The target is the DC-UbP/UBTD2 N-terminal domain-containing protein from Pentapetalae.

Target sequence: MGCAGSSQAKGDGSAKKIRKPKPWKHPQPITNSQLVQLREEFWDTAPHYGGRKEIWDALRAAAEADINLAQAIVDSAGVIIQNPDMTVCYDERGAKYELPKYVLSEPTNLIQEG

Starting nanobody, numbered sequentially along the chain: QVKLEESGGGLVQAGGSLRLSCAASGRDFSSKAFGWFRQTPGKERELVAAIIGASDTTHYADSVKGRFTISRDNAKSTVYLQMNSLKPEDTAVYYCAASRLYSDGSYWGPGTQVTVSS

Predicted structure:
């Protein structure tokens, strides 16, 4: 515990309970096909900017799983949760991983194709 | 609802191999995330491996990396765990878990016993 008397688990070995992002709107309504394309582009490009492939793979698996399976994946991979909604994470070497909300959940203004 | 049933467990000597199967029923098998977990008495279930249906992205616990392989056969609606180079510490009840992507809760099978003798 710090001298302030309040502490958060910030990678000191405590598992932090994660949640999906709160409801959010994409800047423009998008279709499911567009959402899939945005997600594929993110996962294909983000690892080129840093981090470890094993951690990126774990984060993708967790992002696409329900919350209980996602929790198990991040705990097993040793991912350090900074934001409970998984938008900011670290690995044990200090590399930072930022996830946009669109890879973690669907926006409230998703257009149904059909 | 998704229904899951594990099979393929049993007794095997250390160094041996087993292939676990998880038969899944329900719509959109290819759009689900799957995990294999294991549990020994007195301990919490631990993740062994996970696979995302749409992308086939995989994740493995460090203790099994290089020895275990998760895979899926969409035509048979089945997820597999190929376990090679088995060790006594791999002895556990193995559970298959599934979720629909992004929104559904998890579904679990009843488990299958794997026992690795020295």
């Amino acid at each position: 515990m710090g001298c302030a008397g309040s502490s958060q688990a910030k990678g000191d070995g405590s598992a932090k309970k994660i949640r999906k992002p709160k409801p959010w709107k994409h800047p423009q309504p998008i279709t499911n096909s567009q959402l899939v394309q945005l997600r594929e582009e993110f996962w294909d490009t983000a690892p080129h900017y840093g981090g470890r492939k094993e951690i990126w793979d774990a984060l993708r698996a967790a992002a696409e799983a329900d919350i209980n399976l996602a929790q198990a994946i991040v705990d097993s991979a040793g991912v350090i949760i900074q934001n409970p909604d998984m938008t900011v994470c670290y690995d044990e070497r200090g590399a930072k991983y930022e996830l946009p909300k669109y890879v973690l959940s669907e926006p409230t203004n998703l257009i149904q194709e059909g | 609802q998704v229904k899951l049933e594990e099979s393929g467990g049993g007794l095997v000597q250390a160094g041996g191999s087993l292939r676990l199967s998880c038969a899944a029923s329900g719509r959109d098998f290819s759009s689900k995330a799957f995990g294999w977990f294991r549990q020994t008495p007195g301990k919490e279930r631990e993740l062994v491996a996970a696979i995302i249906g749409a992308s086939d992205t995989t994740h493995y616990a460090d203790s099994v990396k290089g020895r275990f392989t998760i895979s899926r056969d969409n035509a048979k609606s089945t997820v597999y765990l190929q376990m090679n180079s088995l060790k006594p510490e791999d002895t556990a009840v193995y559970y298959c878990a599934a979720s629909r992507l992004y929104s559904d809760g998890s579904y679990w099978g009843p488990g299958t016993q794997v026992t690795v003798s020295s």

All structures and changes in binding described here come from computation, not measurement.

## Step 1: S55T/L101F/D104L

S55T/L101F/D104L is predicted to weaken binding. In the parent sequence, here the starting nanobody, CDR3 Leu101 rests against target Glu64, while Ser55 and Asp104 only graze target Arg60 and Asp66. The variant cannot be placed reliably, so its contacts are unknown and no single substitution can be blamed.

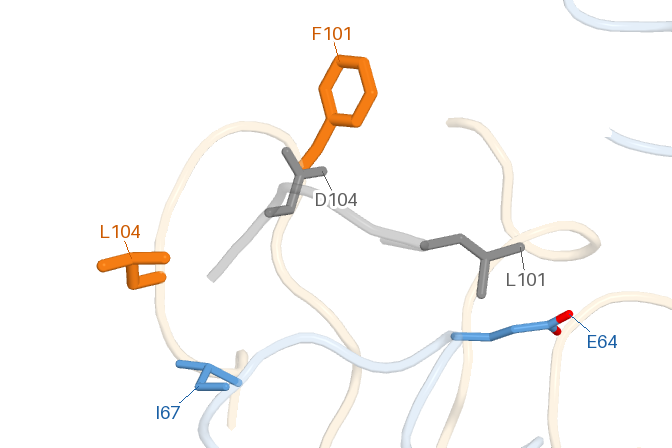
D104L and L101F overlaid on the parent pose near target Glu64 and Ile67, with old side chains gray, new ones orange and target residues blue. The close-ups each come from a single predicted structure, whose polar contacts are dashed; the discussion ignores those that don't recur across predictions.

## Step 2: Y102R

By the model's reckoning, Y102R binds more weakly than the parent sequence. CDR3 Tyr102 hydrogen-bonds to target Arg39 and lies against target Leu104 and Ser105. Arginine yields no dependable pose, perhaps because it removes the ring and brings positive charge near Arg39.

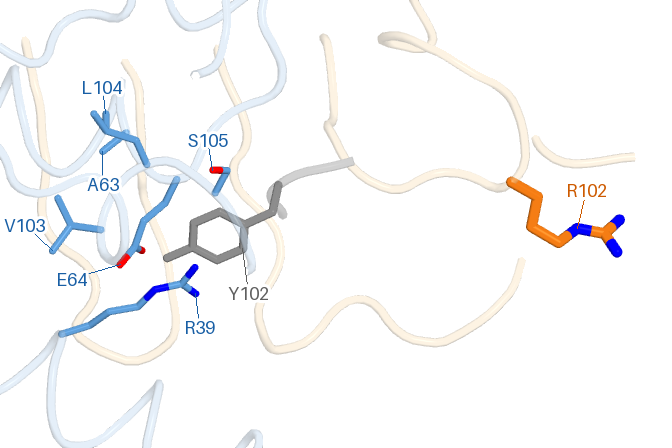
Y102R overlaid on the parent pose, with target Arg39, Leu104 and Ser105.

## Step 3: A33G/G35D/Y102S

The prediction classes A33G/G35D/Y102S as affinity-reducing. In CDR1, Ala33 contacts target Ala65 and Gly35 brushes target Leu69. The binding mode becomes uncertain. Losing a methyl group, adding charge beside a leucine and removing the Tyr102 ring could each contribute.

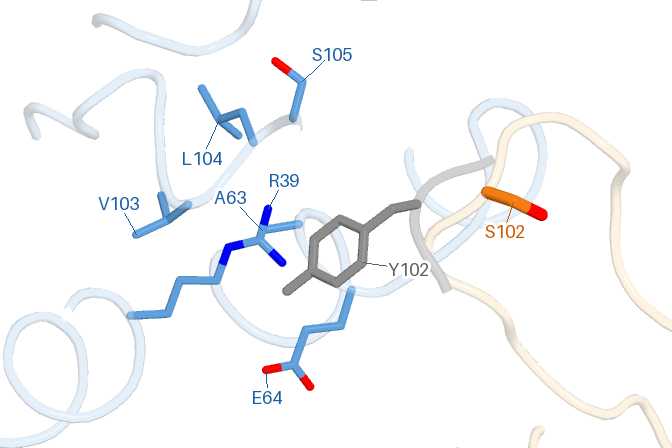
Y102S with target Arg39, Leu104 and Ser105.

## Step 4: I52Q/T57D/D104K

The bottom line on I52Q/T57D/D104K is poorer predicted binding. In CDR2, Ile52 sits against target Ala61 and Glu64, and Thr57 against target Asp57. No trustworthy complex emerges. Repulsion between the new aspartate and the target's is plausible, but cannot be separated from the other substitutions.

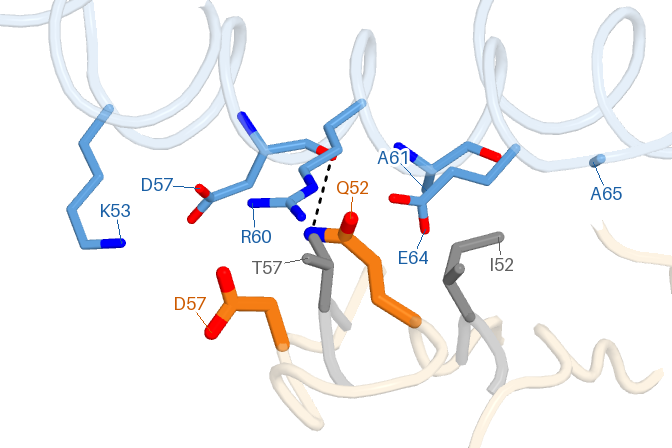
I52Q and T57D with target Asp57, Ala61 and Glu64.

## Step 5: D104P/G105D

Applied to this binder, D104P/G105D is predicted to be detrimental. Both original CDR3 residues make only glancing contact with target Asp66, which does little to explain why the variant lacks a reliable pose. Proline and the loss of glycine may restrict the loop's shape.

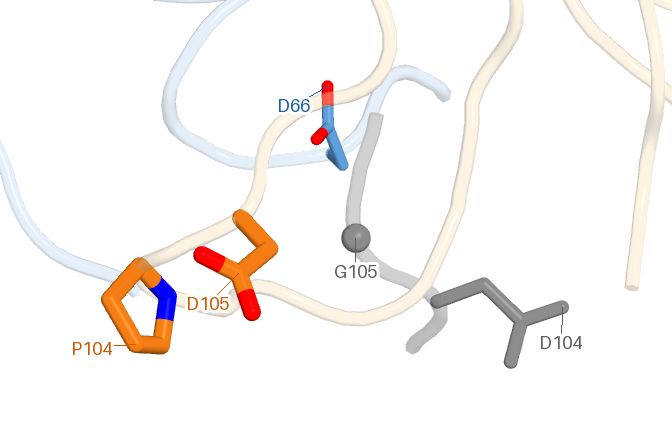
D104P and G105D overlaid on the parent pose near target Asp66.

## Step 6: A33L/H59I/L101H

A33L/H59I/L101H weakens predicted binding. CDR2 His59 nestles against target Ala58, Ile73 and Ala77 and hydrogen-bonds to target Ser76, a bond the isoleucine side chain cannot make. Leucine at binder position 33 might also crowd target Ala65. With the placement unresolved, both explanations are tentative.

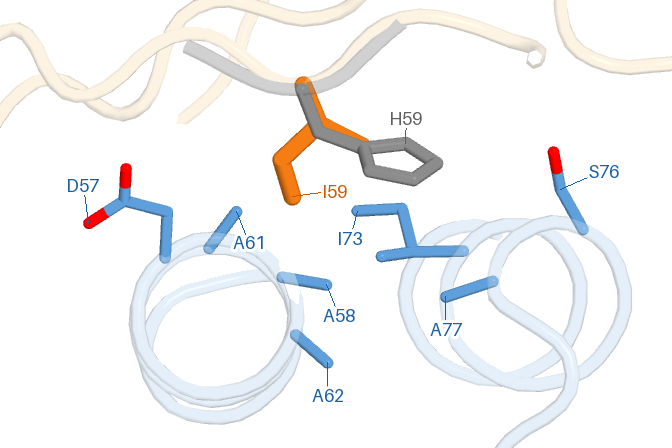
H59I overlaid on the parent pose, with target Ala58, Ile73, Ser76 and Ala77.

## Step 7: T57P/Y102T

The model makes T57P/Y102T a weaker binder than the parent sequence and finds no convincing pose for it. Proline constrains the CDR2 backbone where Thr57 meets target Asp57, and threonine at binder position 102 is probably too short to reproduce the tyrosine's contacts.

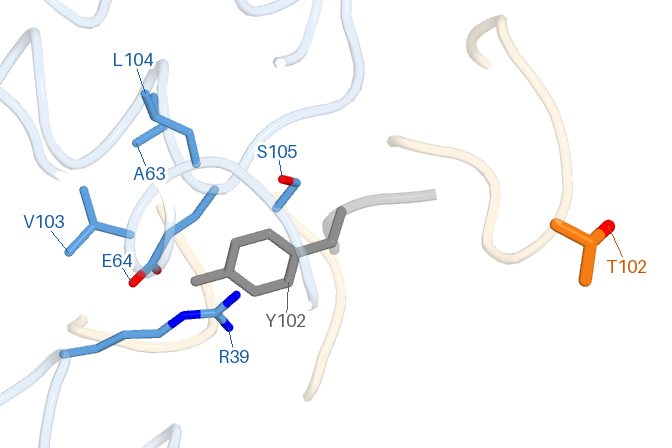
Y102T overlaid on the parent pose, with target Arg39, Leu104 and Ser105.

## Step 8: Y102E/S106R

Y102E/S106R falls in the affinity-reducing class of predictions. CDR3 Ser106 hydrogen-bonds to target Asp66 through both backbone and side chain. Although the new charges look complementary to target Arg39 and Asp66, no well-defined complex forms in the model, and the tyrosine ring is again gone.

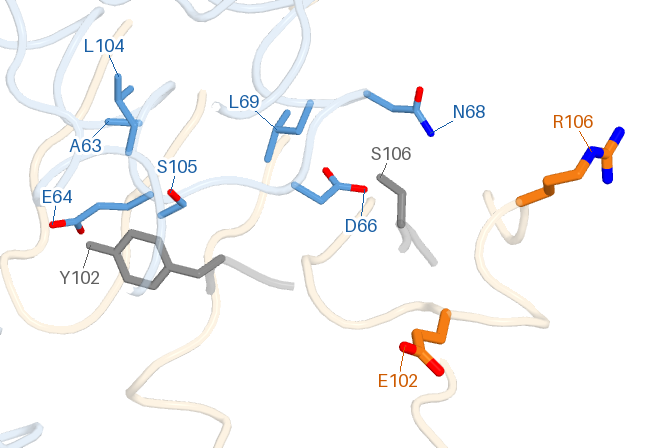
Y102E and S106R overlaid on the parent pose, with target Asp66, Leu104 and Ser105.

## Step 9: F34I/S99N

For F34I/S99N, the computed result is poorer binding. CDR1 Phe34 scarcely reaches target Leu69, while CDR3 Ser99 lies against target Asp66. The variant's position is uncertain. Asparagine may fit less well than serine, or replacing Phe34 may disturb the nanobody's core.

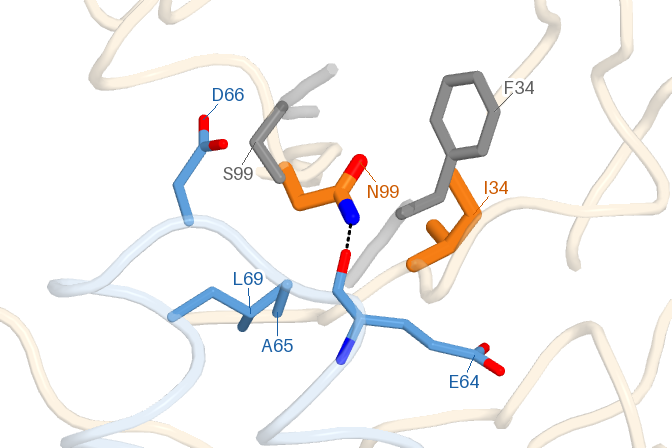
S99N and F34I with target Asp66 and Leu69.

## Step 10: I52V/S103G

In this binder, I52V/S103G is predicted to be beneficial. Val52 keeps the contacts with target Ala61 and Glu64 and adds Ala65. The pose shifts, and binder His59 leaves target Ala58. Binder position 103 has no persistent contact before or after. The smaller valine may seat CDR2 better, though glycine could help through loop shape. This variant becomes the parent sequence.

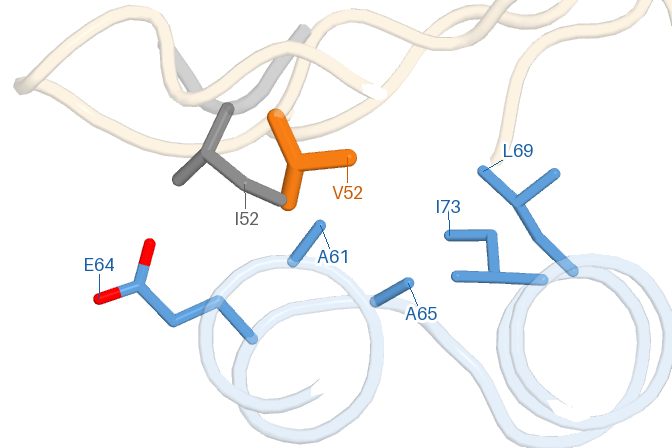
I52V with target Ala61, Glu64 and Ala65.

## Step 11: Y102Q/G105R/S106T

Y102Q/G105R/S106T is predicted to improve binding. In the shifted parent pose, Tyr102 has already lost steady contact with the target, which may be why it is now replaceable. Neither Gln102 nor Arg105 makes a lasting contact, and Thr106 only skims target Asp66 and Asn68, where Ser106 hydrogen-bonded to Asp66. These contacts do not explain the gain. All three substitutions carry forward.

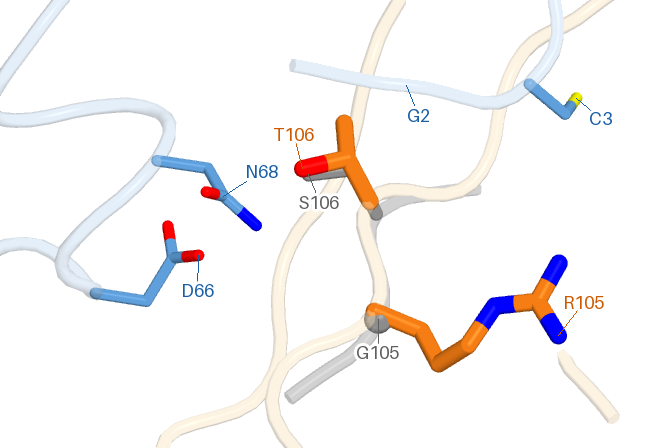
S106T and G105R, with the previous binder overlaid on the new pose near target Asp66 and Asn68.

## Step 12: V52L/S55E

By the model's reckoning, V52L/S55E is a far weaker binder than the parent sequence, and it has no reliable pose. Leucine adds bulk where Val52 meets target Ala61, Glu64 and Ala65. Glutamate replaces Ser55, now hydrogen-bonded to target Glu64, with a like charge. Crowding, repulsion or both could be responsible.

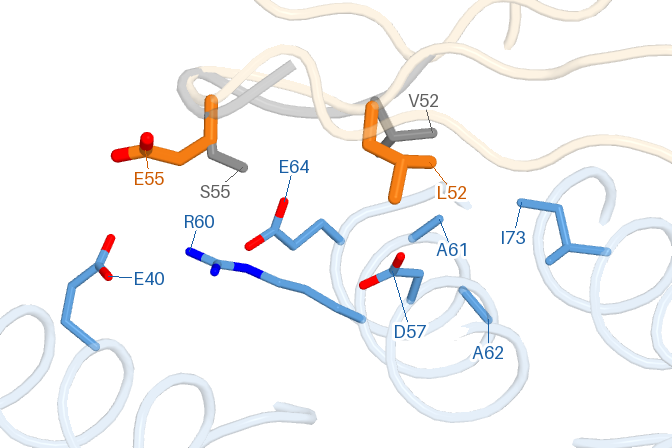
V52L and S55E overlaid on the parent pose, with target Arg60, Ala61 and Glu64.

## Step 13: S55T/S99T/R100T

S55T/S99T/R100T is classed as strongly affinity-reducing in the prediction. Thr55 retains the hydrogen bond to target Glu64 and also leans on it. Thr99 still touches target Asp66 but loses serine's hydrogen bond, and Thr100 gives up arginine's faint contact there. The pose moves, parting binder Val52 from target Ala65. The lost bond is a likely contributor, though it is not isolated.

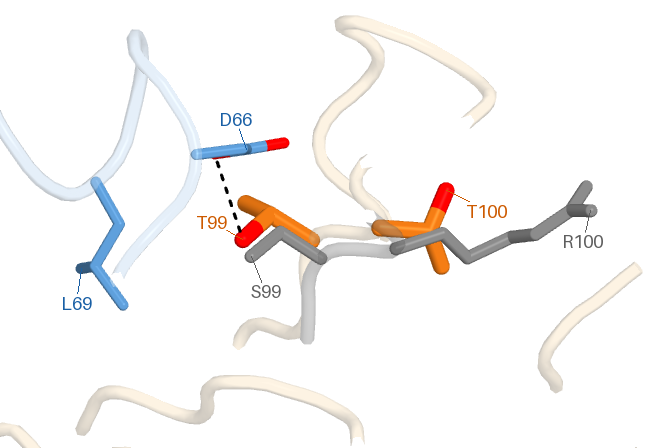
S99T and R100T with target Asp66 and Leu69.

## Step 14: V52G

The bottom line on V52G is greatly improved predicted binding. Gly52 hardly touches target Ala61 and Glu64, and the contacts of binder position 52 with Ala65 and of Thr57 with Ala61 disappear. In exchange, binder Ala54 settles against target Glu64 with a backbone hydrogen bond, and Ser55 hydrogen-bonds to target Arg60. Removing the side chain apparently gives CDR2 the room or flexibility to engage this helix. V52G joins the parent sequence.

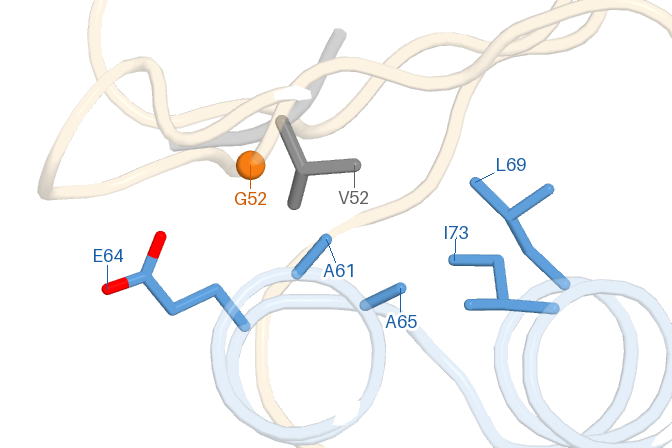
V52G with target Ala61, Glu64 and Ala65.

## Step 15: A33L/G53D/D104F

Applied here, A33L/G53D/D104F is predicted to be highly detrimental. In the parent sequence, Ala33 contacts target Ala65, the Gly53 backbone hydrogen-bonds to target Glu64, and Asp104 forms a salt bridge with target Lys20. The variant cannot be positioned with confidence. Added bulk, an acid beside Glu64 and removal of the bridge are all possible causes.

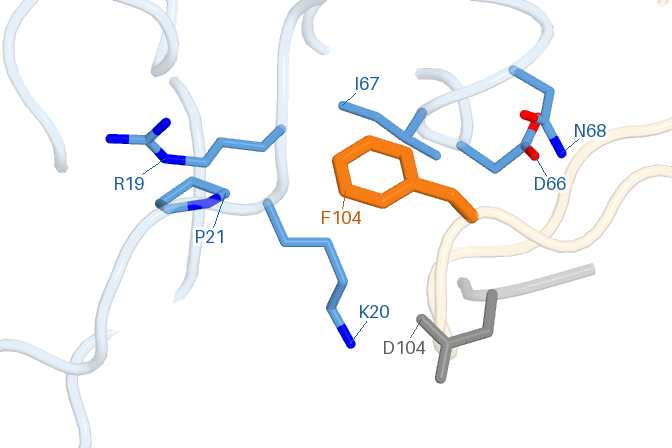
D104F overlaid on the parent pose, with target Lys20 and Asp66.

## Step 16: A54E/L101E

A54E/L101E has essentially no effect on predicted binding. Both new glutamates form salt bridges with target Arg39. Binder Glu54 keeps alanine's packing and backbone bond with target Glu64, but puts a like charge beside it. Glu101 loses leucine's contact with Glu64, and the bridge from binder Asp104 to target Lys20 breaks. Gains and losses seem to cancel, and the parent sequence stays.

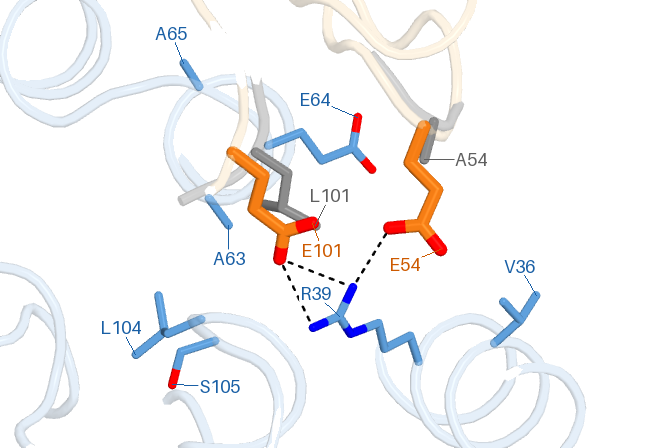
L101E and A54E with target Arg39 and Glu64.

## Step 17: S99R

The model rates S99R a weaker binder than the parent sequence. Ser99 fits against target Asp66, hydrogen-bonding to its side chain and backbone. Arginine barely reaches that residue despite its opposite charge, and binder Asp104 loses its bridge to target Lys20. The site appears to reward serine's compact geometry.

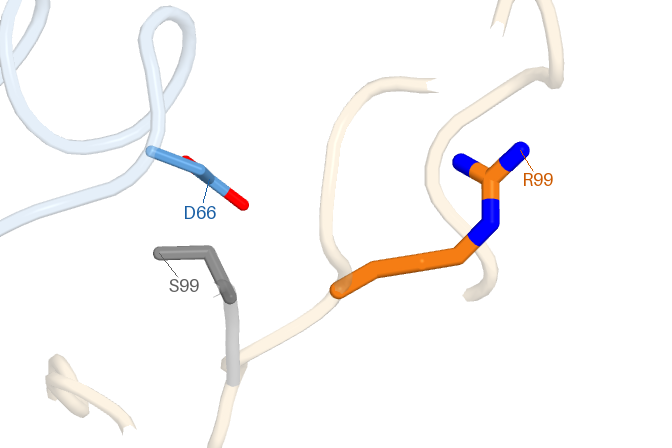
S99R beside target Asp66, with the previous binder overlaid on the new pose.

## What the target favors

The best design comes from step 14 and carries I52G/Y102Q/S103G/G105R/S106T relative to the start. It is predicted to bind far better, with a confidently modelled interface.

Final sequence: QVKLEESGGGLVQAGGSLRLSCAASGRDFSSKAFGWFRQTPGKERELVAAIGGASDTTHYADSVKGRFTISRDNAKSTVYLQMNSLKPEDTAVYYCAASRLQGDRTYWGPGTQVTVSS

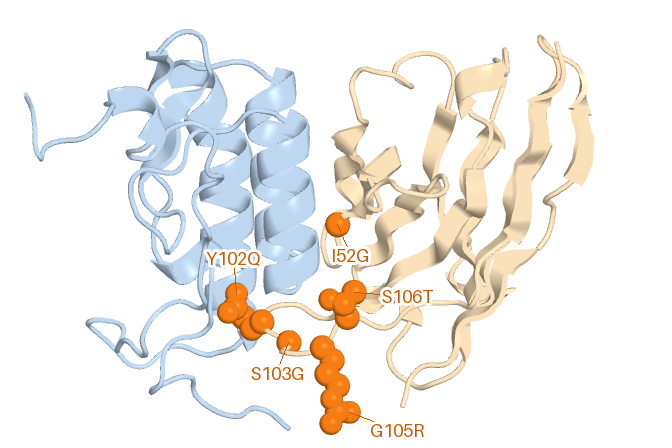
The final complex, with the target pale blue, the binder pale orange and side chains that differ from the start as orange spheres.

The predictions favor a compact CDR2 against target Arg60 and Glu64. Glycine at binder position 52 has the clearest support. Binder Gly53, Ala54 and Ser55 make backbone hydrogen bonds to Glu64, and Ser55 also bonds to Arg60. Target Asp66 suits small hydroxyl side chains: serine at binder position 99, where every replacement tried appears in a variant predicted to be weaker, and Thr106, which hydrogen-bonds to it in the final model.

Binder Ala33, Phe37, Leu47 and Ala50 provide nonpolar cover for target Ala65, Leu69, Ala72 and Ile73, while His59 adds packing and a hydrogen bond to target Ser76. Salt bridges join binder Asp104 to target Lys20 and binder Lys65 to target Glu54. These positions are never varied alone, so their support comes mainly from the modelled structure.

The predictions argue against bulk at binder positions 52 and 99 and, less conclusively, against enlarging Ala33 or placing acids at binder positions 53, 55 and 57. They give little reason to add a charge simply because an opposite one lies nearby on the target.